# Mutating a nanobody against a zinc ribbon protein

The target is a putative zinc ribbon domain-containing protein from Eubacteriales.

Target sequence: MNESNLIGHCTDLNSPYKFVQNYWVEDLLTEYERVKKLNIGEVTEIREAYPTYNYFHLTDPDNNVIEITGGYHICQSCGMAMHESDYGKNADESINTDYCKYCYPNGSFGKNETMEEMIESCVPFYVNEEFETAEEAREYLRRLYPTLKRWKK

Starting nanobody, numbered sequentially along the chain: QVQLQESGGGLEQPGGSLRLSCATSGVTNNIAVFGWYRQAPGKQRELVATFMMFSGEKYADFVEGRFTISRDNAKNTVYLQMNGLRPEDTAVYYCHAETPDFRTGKREDYWGQGTQVTVSS

Predicted complex (target, then binder):
């Protein structure tokens, strides 16, 4: 559980006087949702400290900070933030953490659409509190998708 | 919110056929998966068939080509055509819809009330 120690992710440089503990989980998104439901302190959003290092913090009422880090993947085809149960599969049934089960169920993409076709299909899944309209979601996807492995050059 | 209502269950003879229907209503443009599940008494609910938005149909091994999932978008209805029915297909059949939020990873699962399928011996 203690394969990485937090130093660079604590925003309070006076933290040497607080216990700061970290642990690693296979599925950061699922743990994040679990911890939020416990309602045991203040929980930050998931943040990226640098490529391949994602984390969130839980702060208790005594200002003890716990950093939780772990596997965090977005689908490199449709952009979905993935729980472990959402990962796609390669042809040999091994887990693929680059693509989700909707896009890559068994070693290939289910459809050979263009990037623009994928954007339009996915807009409804991004309309939420952050993107209240289809147009806001579409603009987000137009910036996101060119950076994803499936769509970038 | 998605509302699901199954119909079409009933009593049938071995070798017979039934077509289950799942009427969908409410907000339906963000459904990534439709599915049929079944639960026999004393057993866990098990997957029968799914229809995924980017990859199409998938069936449990026990289906052995006997069942077909399909969709009529004009009627907002998903079907399970069940042929070659066997006594072991006796169960309550549930329609399922999955609506993920792709930005946050939050998902909602919606279930119908179930429809009984009984295959006599």

All structures and binding changes here are computed predictions, not lab measurements.

Round 1. N29R, E98Y and R103S go into the starting nanobody, the first working design. In CDR1, Asn29 rests on target Pro124. In CDR3, Glu98 forms a salt bridge with target Lys101 and a hydrogen bond with Tyr102, while Arg103 pairs with target Glu130 and lies against Tyr126, Phe131 and Tyr140. Set against the working design, the variant is predicted to be a far weaker binder. The model cannot place it reliably, perhaps because two salt bridges are removed at once.

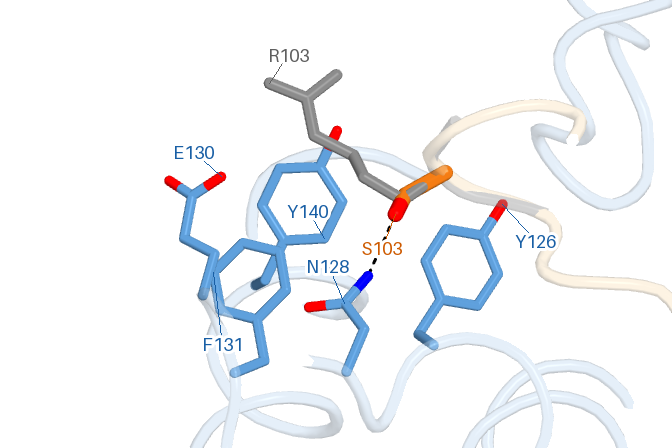
R103S, with the old side chain in gray, the new one in orange, and target Tyr126, Glu130, Phe131 and Tyr140 in blue. The close-ups each come from a single predicted structure, whose polar contacts are dashed; the text counts only contacts that most of the models share.

Round 2. S55G and G56N change neighbors in CDR2, where Ser55 touches target Pro105 and Gly56 has no lasting contact. Bearing these mutations, the nanobody is predicted to bind more strongly, and it becomes the working design. Asn56 takes over the Pro105 contact and binder Met53 gains one with target Tyr102, although some others, including Glu98's salt bridge, disappear. Moving the flexible glycine may let the loop settle more comfortably.

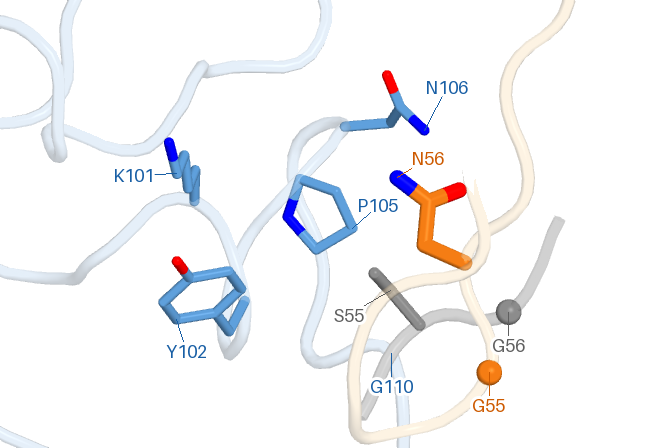
S55G and G56N near target Tyr102, Pro105 and Asn106.

Round 3. Next come F54V, D101E and R103I. Binder Phe54 sits among target Tyr102, Cys103, Lys111 and Met118, Asp101 grazes target Phe125, and Arg103 pairs with target Glu130. Against the target, the variant performs far worse in the prediction than the working design. No dependable binding position emerges, plausibly because short branched side chains replace both a broad ring and a long, charged arm.

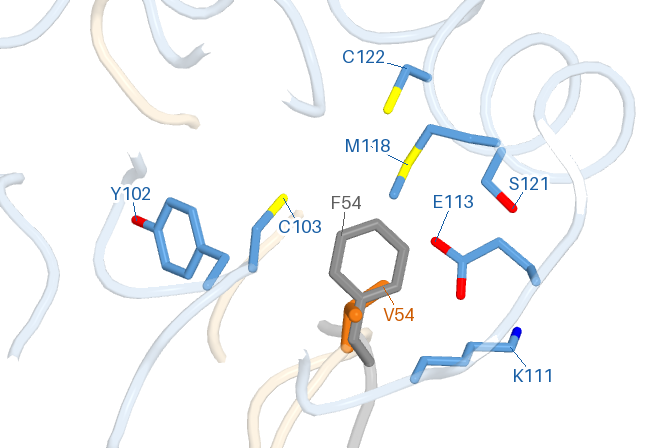
F54V laid onto the earlier design's pose, with target Tyr102, Cys103, Lys111 and Met118.

Round 4. N30S and V33T alter CDR1, where Asn30 lies against target Pro124 and Phe125, and Val33 against target Tyr102. The pair seems not to matter for predicted binding and is not kept. Ser30 only brushes its partners, while Thr33, similar in shape to valine, hydrogen bonds to Tyr102. A small loss and a small gain may cancel.

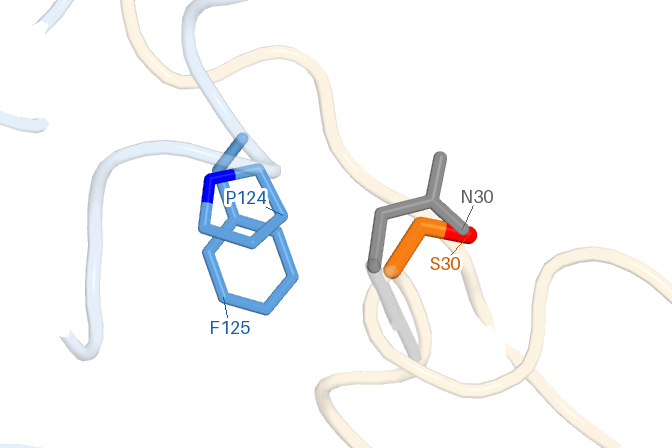
N30S beside target Pro124 and Phe125.

Round 5. E98T, F102M and T104D all fall in CDR3. Binder Phe102 nestles among target Cys78, Met80, Tyr102, Phe125 and Tyr126, with backbone hydrogen bonds to Ala81 and Phe125. Glu98 lightly touches target Tyr102, and Thr104 skims target Leu29, Glu33 and Ala81. The model says these mutations greatly weaken the interface, and it finds no convincing placement. Losing the ring could be responsible, as could putting an aspartate near acidic Glu33.

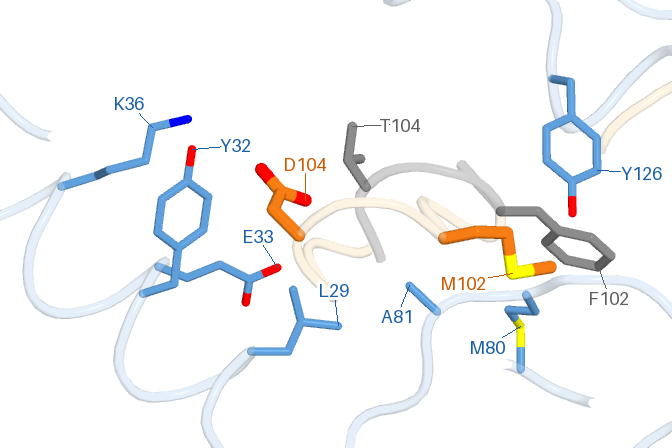
F102M and T104D laid onto the earlier design's pose, with target Leu29, Glu33, Met80, Ala81 and Tyr126.

Round 6. M52Y and K58D replace a methionine that touches target Tyr102 and a lysine with no regular partner. Predicted binding is likely equal to that of the working design, which stays. Tyr52 spreads across target Lys101, Tyr102 and Pro105, and Asp58 just reaches target Asn106. Binder Met53 and Phe54 both lose Tyr102, so the larger ring may simply redistribute contact.

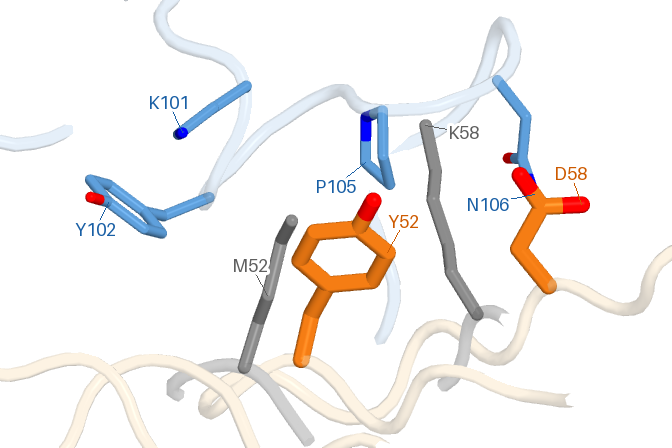
M52Y and K58D with target Lys101, Tyr102, Pro105 and Asn106.

Round 7. F54Y adds a hydroxyl to the ring lying against target Tyr102, Cys103, Lys111 and Met118, and P100A replaces a proline resting on target Phe125. Compared with the working design, this variant is a weaker predicted binder. Tyr54 keeps only Lys111, and Ala100 scarcely reaches Phe125. The hydroxyl may fit poorly in a largely nonpolar spot, or CDR3 may miss proline's rigidity.

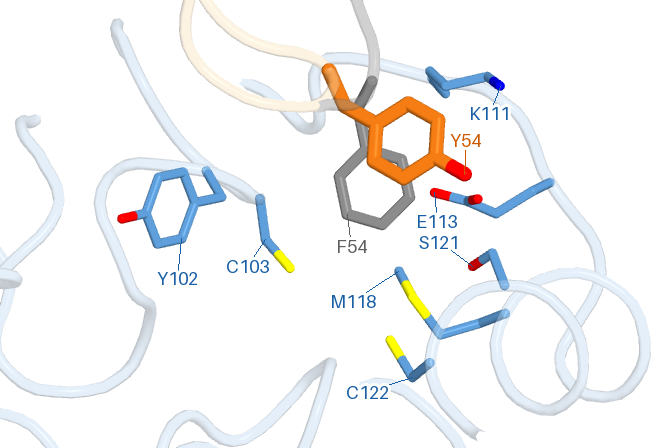
F54Y among target Tyr102, Cys103, Lys111 and Met118.

Round 8. M53V and D101E come together. Binder Met53 spans target Tyr102 and Phe125, while Asp101 makes only glancing contact with Phe125. With these mutations, the nanobody is expected to bind much less strongly. Val53 leaves both rings and makes a backbone hydrogen bond to target Lys111, and neighboring CDR2 contacts rearrange. Glu101 remains peripheral. Valine may be too short to stand in for methionine, though its effect is not isolated.

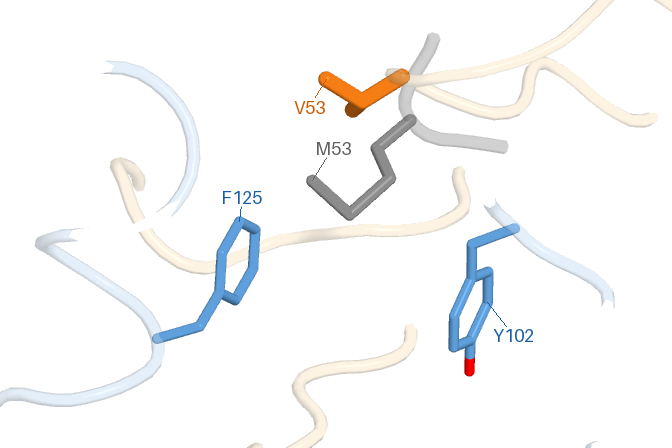
M53V beside target Tyr102 and Phe125.

Round 9. N56V, D101K and R103I change the residues that respectively touch target Pro105, graze Phe125, and bond to Glu130 and Tyr140. In the model, the variant performs worse than the working design. Val56 keeps Pro105 and adds target Gly110, Lys101 meets target Glu129, and Ile103 lies along target Tyr126 and Glu129 through Phe131. These contacts apparently cannot make up for arginine's salt bridge and its hydrogen bond to Tyr140, though the other mutations may contribute.

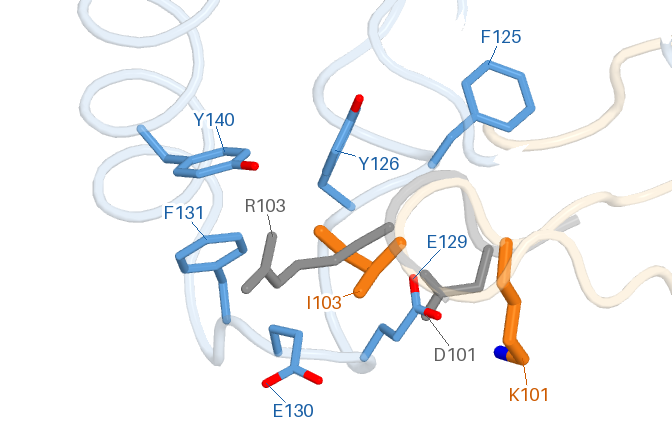
R103I and D101K with target Phe125, Tyr126, Glu129, Glu130 and Tyr140.

Round 10. N30S and V33T return, joined by D101N. Asn30 touches target Pro124 and Phe125, Val33 touches target Tyr102, and Asp101 sits at the edge of Phe125. The trio seems to make no difference to modelled binding and is set aside. Thr33 again hydrogen bonds to Tyr102, while Ser30 and Asn101 make only faint contacts. Read alongside round 4, this suggests that binder position 101 does not need its negative charge.

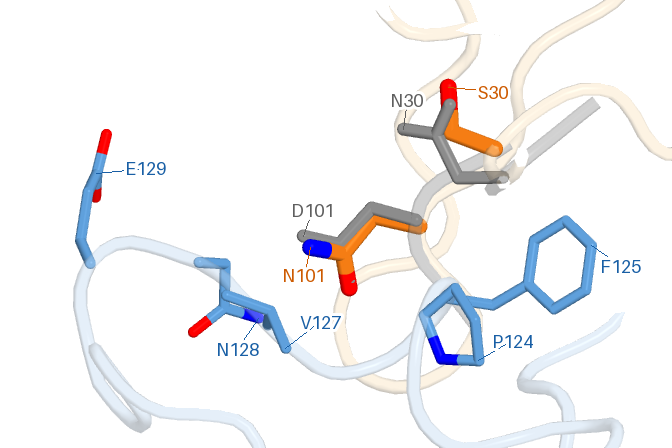
D101N and N30S near target Pro124, Phe125, Val127 and Asn128.

Round 11. M52G, P100V and R103P affect two loops. Met52 leans on target Tyr102, Pro100 on target Phe125, and Arg103 engages target Tyr126, Glu130 and Tyr140. According to the model, the combination weakens the interface severely. The nanobody shifts, leaving Gly52 and Val100 without stable partners and Pro103 just brushing target Arg34. Lost side-chain contacts and a relocated proline in CDR3 could both unseat it.

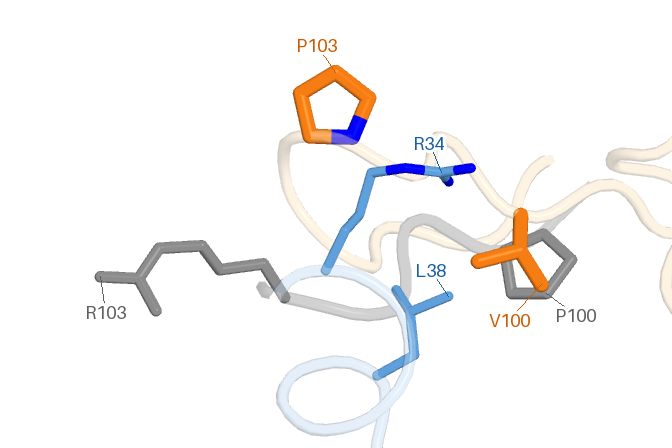
R103P and P100V, with the old binder laid onto the new pose near target Arg34 and Leu38.

Round 12. M52L changes a contact with target Tyr102, and F102V replaces the ring surrounded by target Cys78, Met80, Tyr102, Phe125 and Tyr126. Computed binding is likely far worse than that of the working design. Leu52 touches target Pro105 instead. Val102 loses Cys78, Tyr102 and the backbone bond to Phe125, suggesting that valine is too small for this pocket, although Leu52 may share the blame.

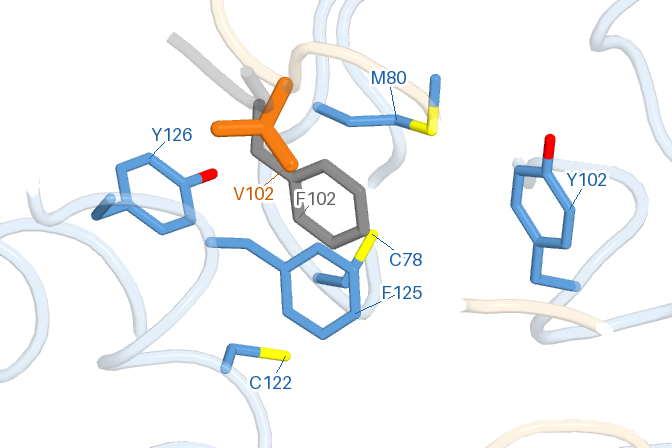
F102V among target Cys78, Met80, Tyr102, Phe125 and Tyr126.

Round 13. N29I replaces the asparagine on target Pro124, while F102W enlarges the ring beside target Cys78, Met80 and Phe125. Next to the working design, the variant is a far weaker predicted binder. Its placement is too uncertain to read contacts from. Tryptophan may overfill a pocket that suits phenylalanine's shape, but an effect of Ile29 cannot be excluded.

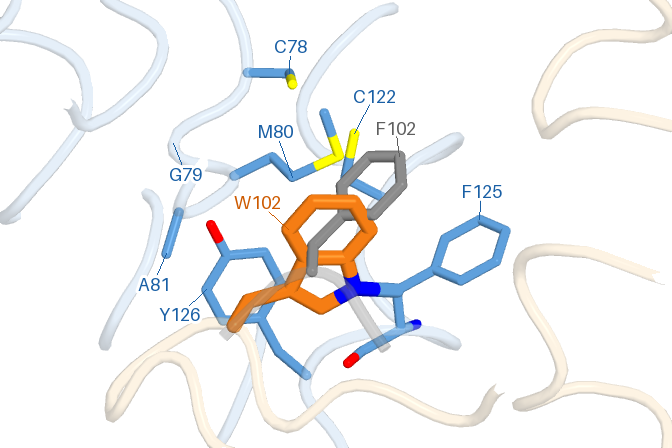
F102W with target Cys78, Met80, Ala81, Phe125 and Tyr126.

Round 14. N30S, M53V and R103P span all three loops. Asn30 contacts target Pro124 and Phe125, Met53 bridges target Tyr102 and Phe125, and Arg103 bonds to target Glu130 and Tyr140. Carrying these mutations, the nanobody is predicted to bind far less strongly, and no trustworthy complex results. Ser30 is tolerated in rounds 4 and 10, making the other two the likelier causes.

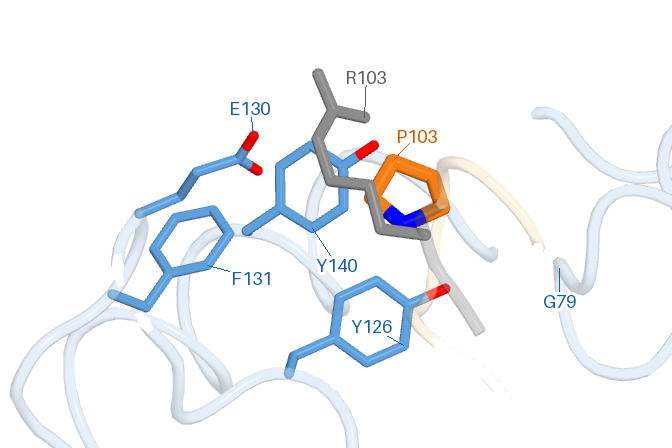
R103P with target Tyr126, Glu130, Phe131 and Tyr140.

Round 15. N29D joins V33T and K58D. Asn29 rests on target Pro124, Val33 on target Tyr102, and Lys58 has no persistent contact. The set seems to help predicted binding and is carried forward. Asp29 keeps Pro124, Thr33 hydrogen bonds to Tyr102, Asp58 finds no steady partner, and binder Met52 adds target Lys101. Similar contacts appear in round 10 without benefit, so they do not explain the gain. The more negative charge might contribute, but no single mutation can be credited.

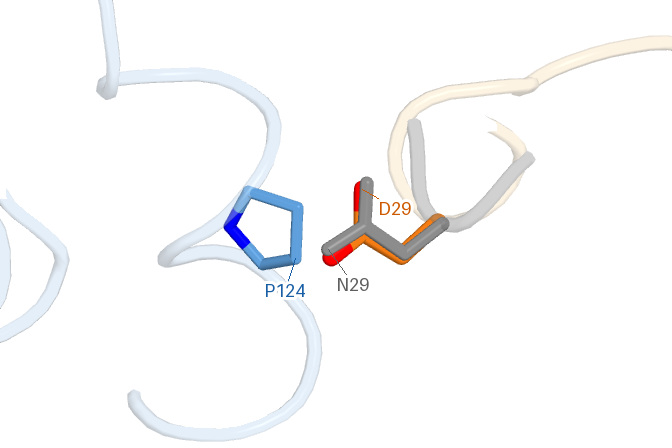
N29D beside target Pro124.

The best design overall comes from round 15 and carries N29D, V33T, S55G, G56N and K58D. It is predicted to bind far better than the starting nanobody, with a confidently modelled interface.

Final sequence: QVQLQESGGGLEQPGGSLRLSCATSGVTDNIATFGWYRQAPGKQRELVATFMMFGNEDYADFVEGRFTISRDNAKNTVYLQMNGLRPEDTAVYYCHAETPDFRTGKREDYWGQGTQVTVSS

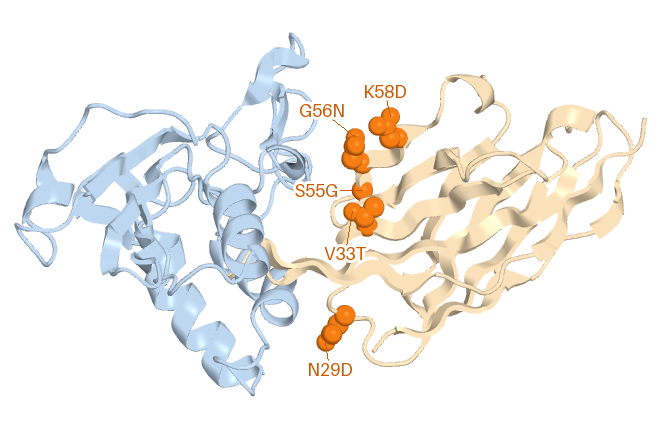
The final complex, with the target in pale blue, the binder in pale orange and side chains that differ from the start as orange spheres.

What does this target want? Because the mutations come in groups, preferences at single positions are inferences. The predictions favor phenylalanine at binder position 102, filling the pocket formed by target Cys78, Met80, Phe125 and Tyr126, and arginine at 103, reaching past aromatic rings to target Glu130. In CDR2, they favor a long, flexible Met53 across target Tyr102 and Phe125, and a nonpolar Phe54 ring against target Met118. Binder Pro100 adds cover on Phe125.

Around that core, the predictions favor Gly55 with Asn56, and Asp29 with Thr33 and Asp58, while tolerating Ser30, Tyr52 and Asn101 in the combinations tried. They argue against reshaping the binder's rings at 54 and 102, shortening Met53, or giving up Pro100 or Arg103: every variant that alters one of these five is predicted to bind worse.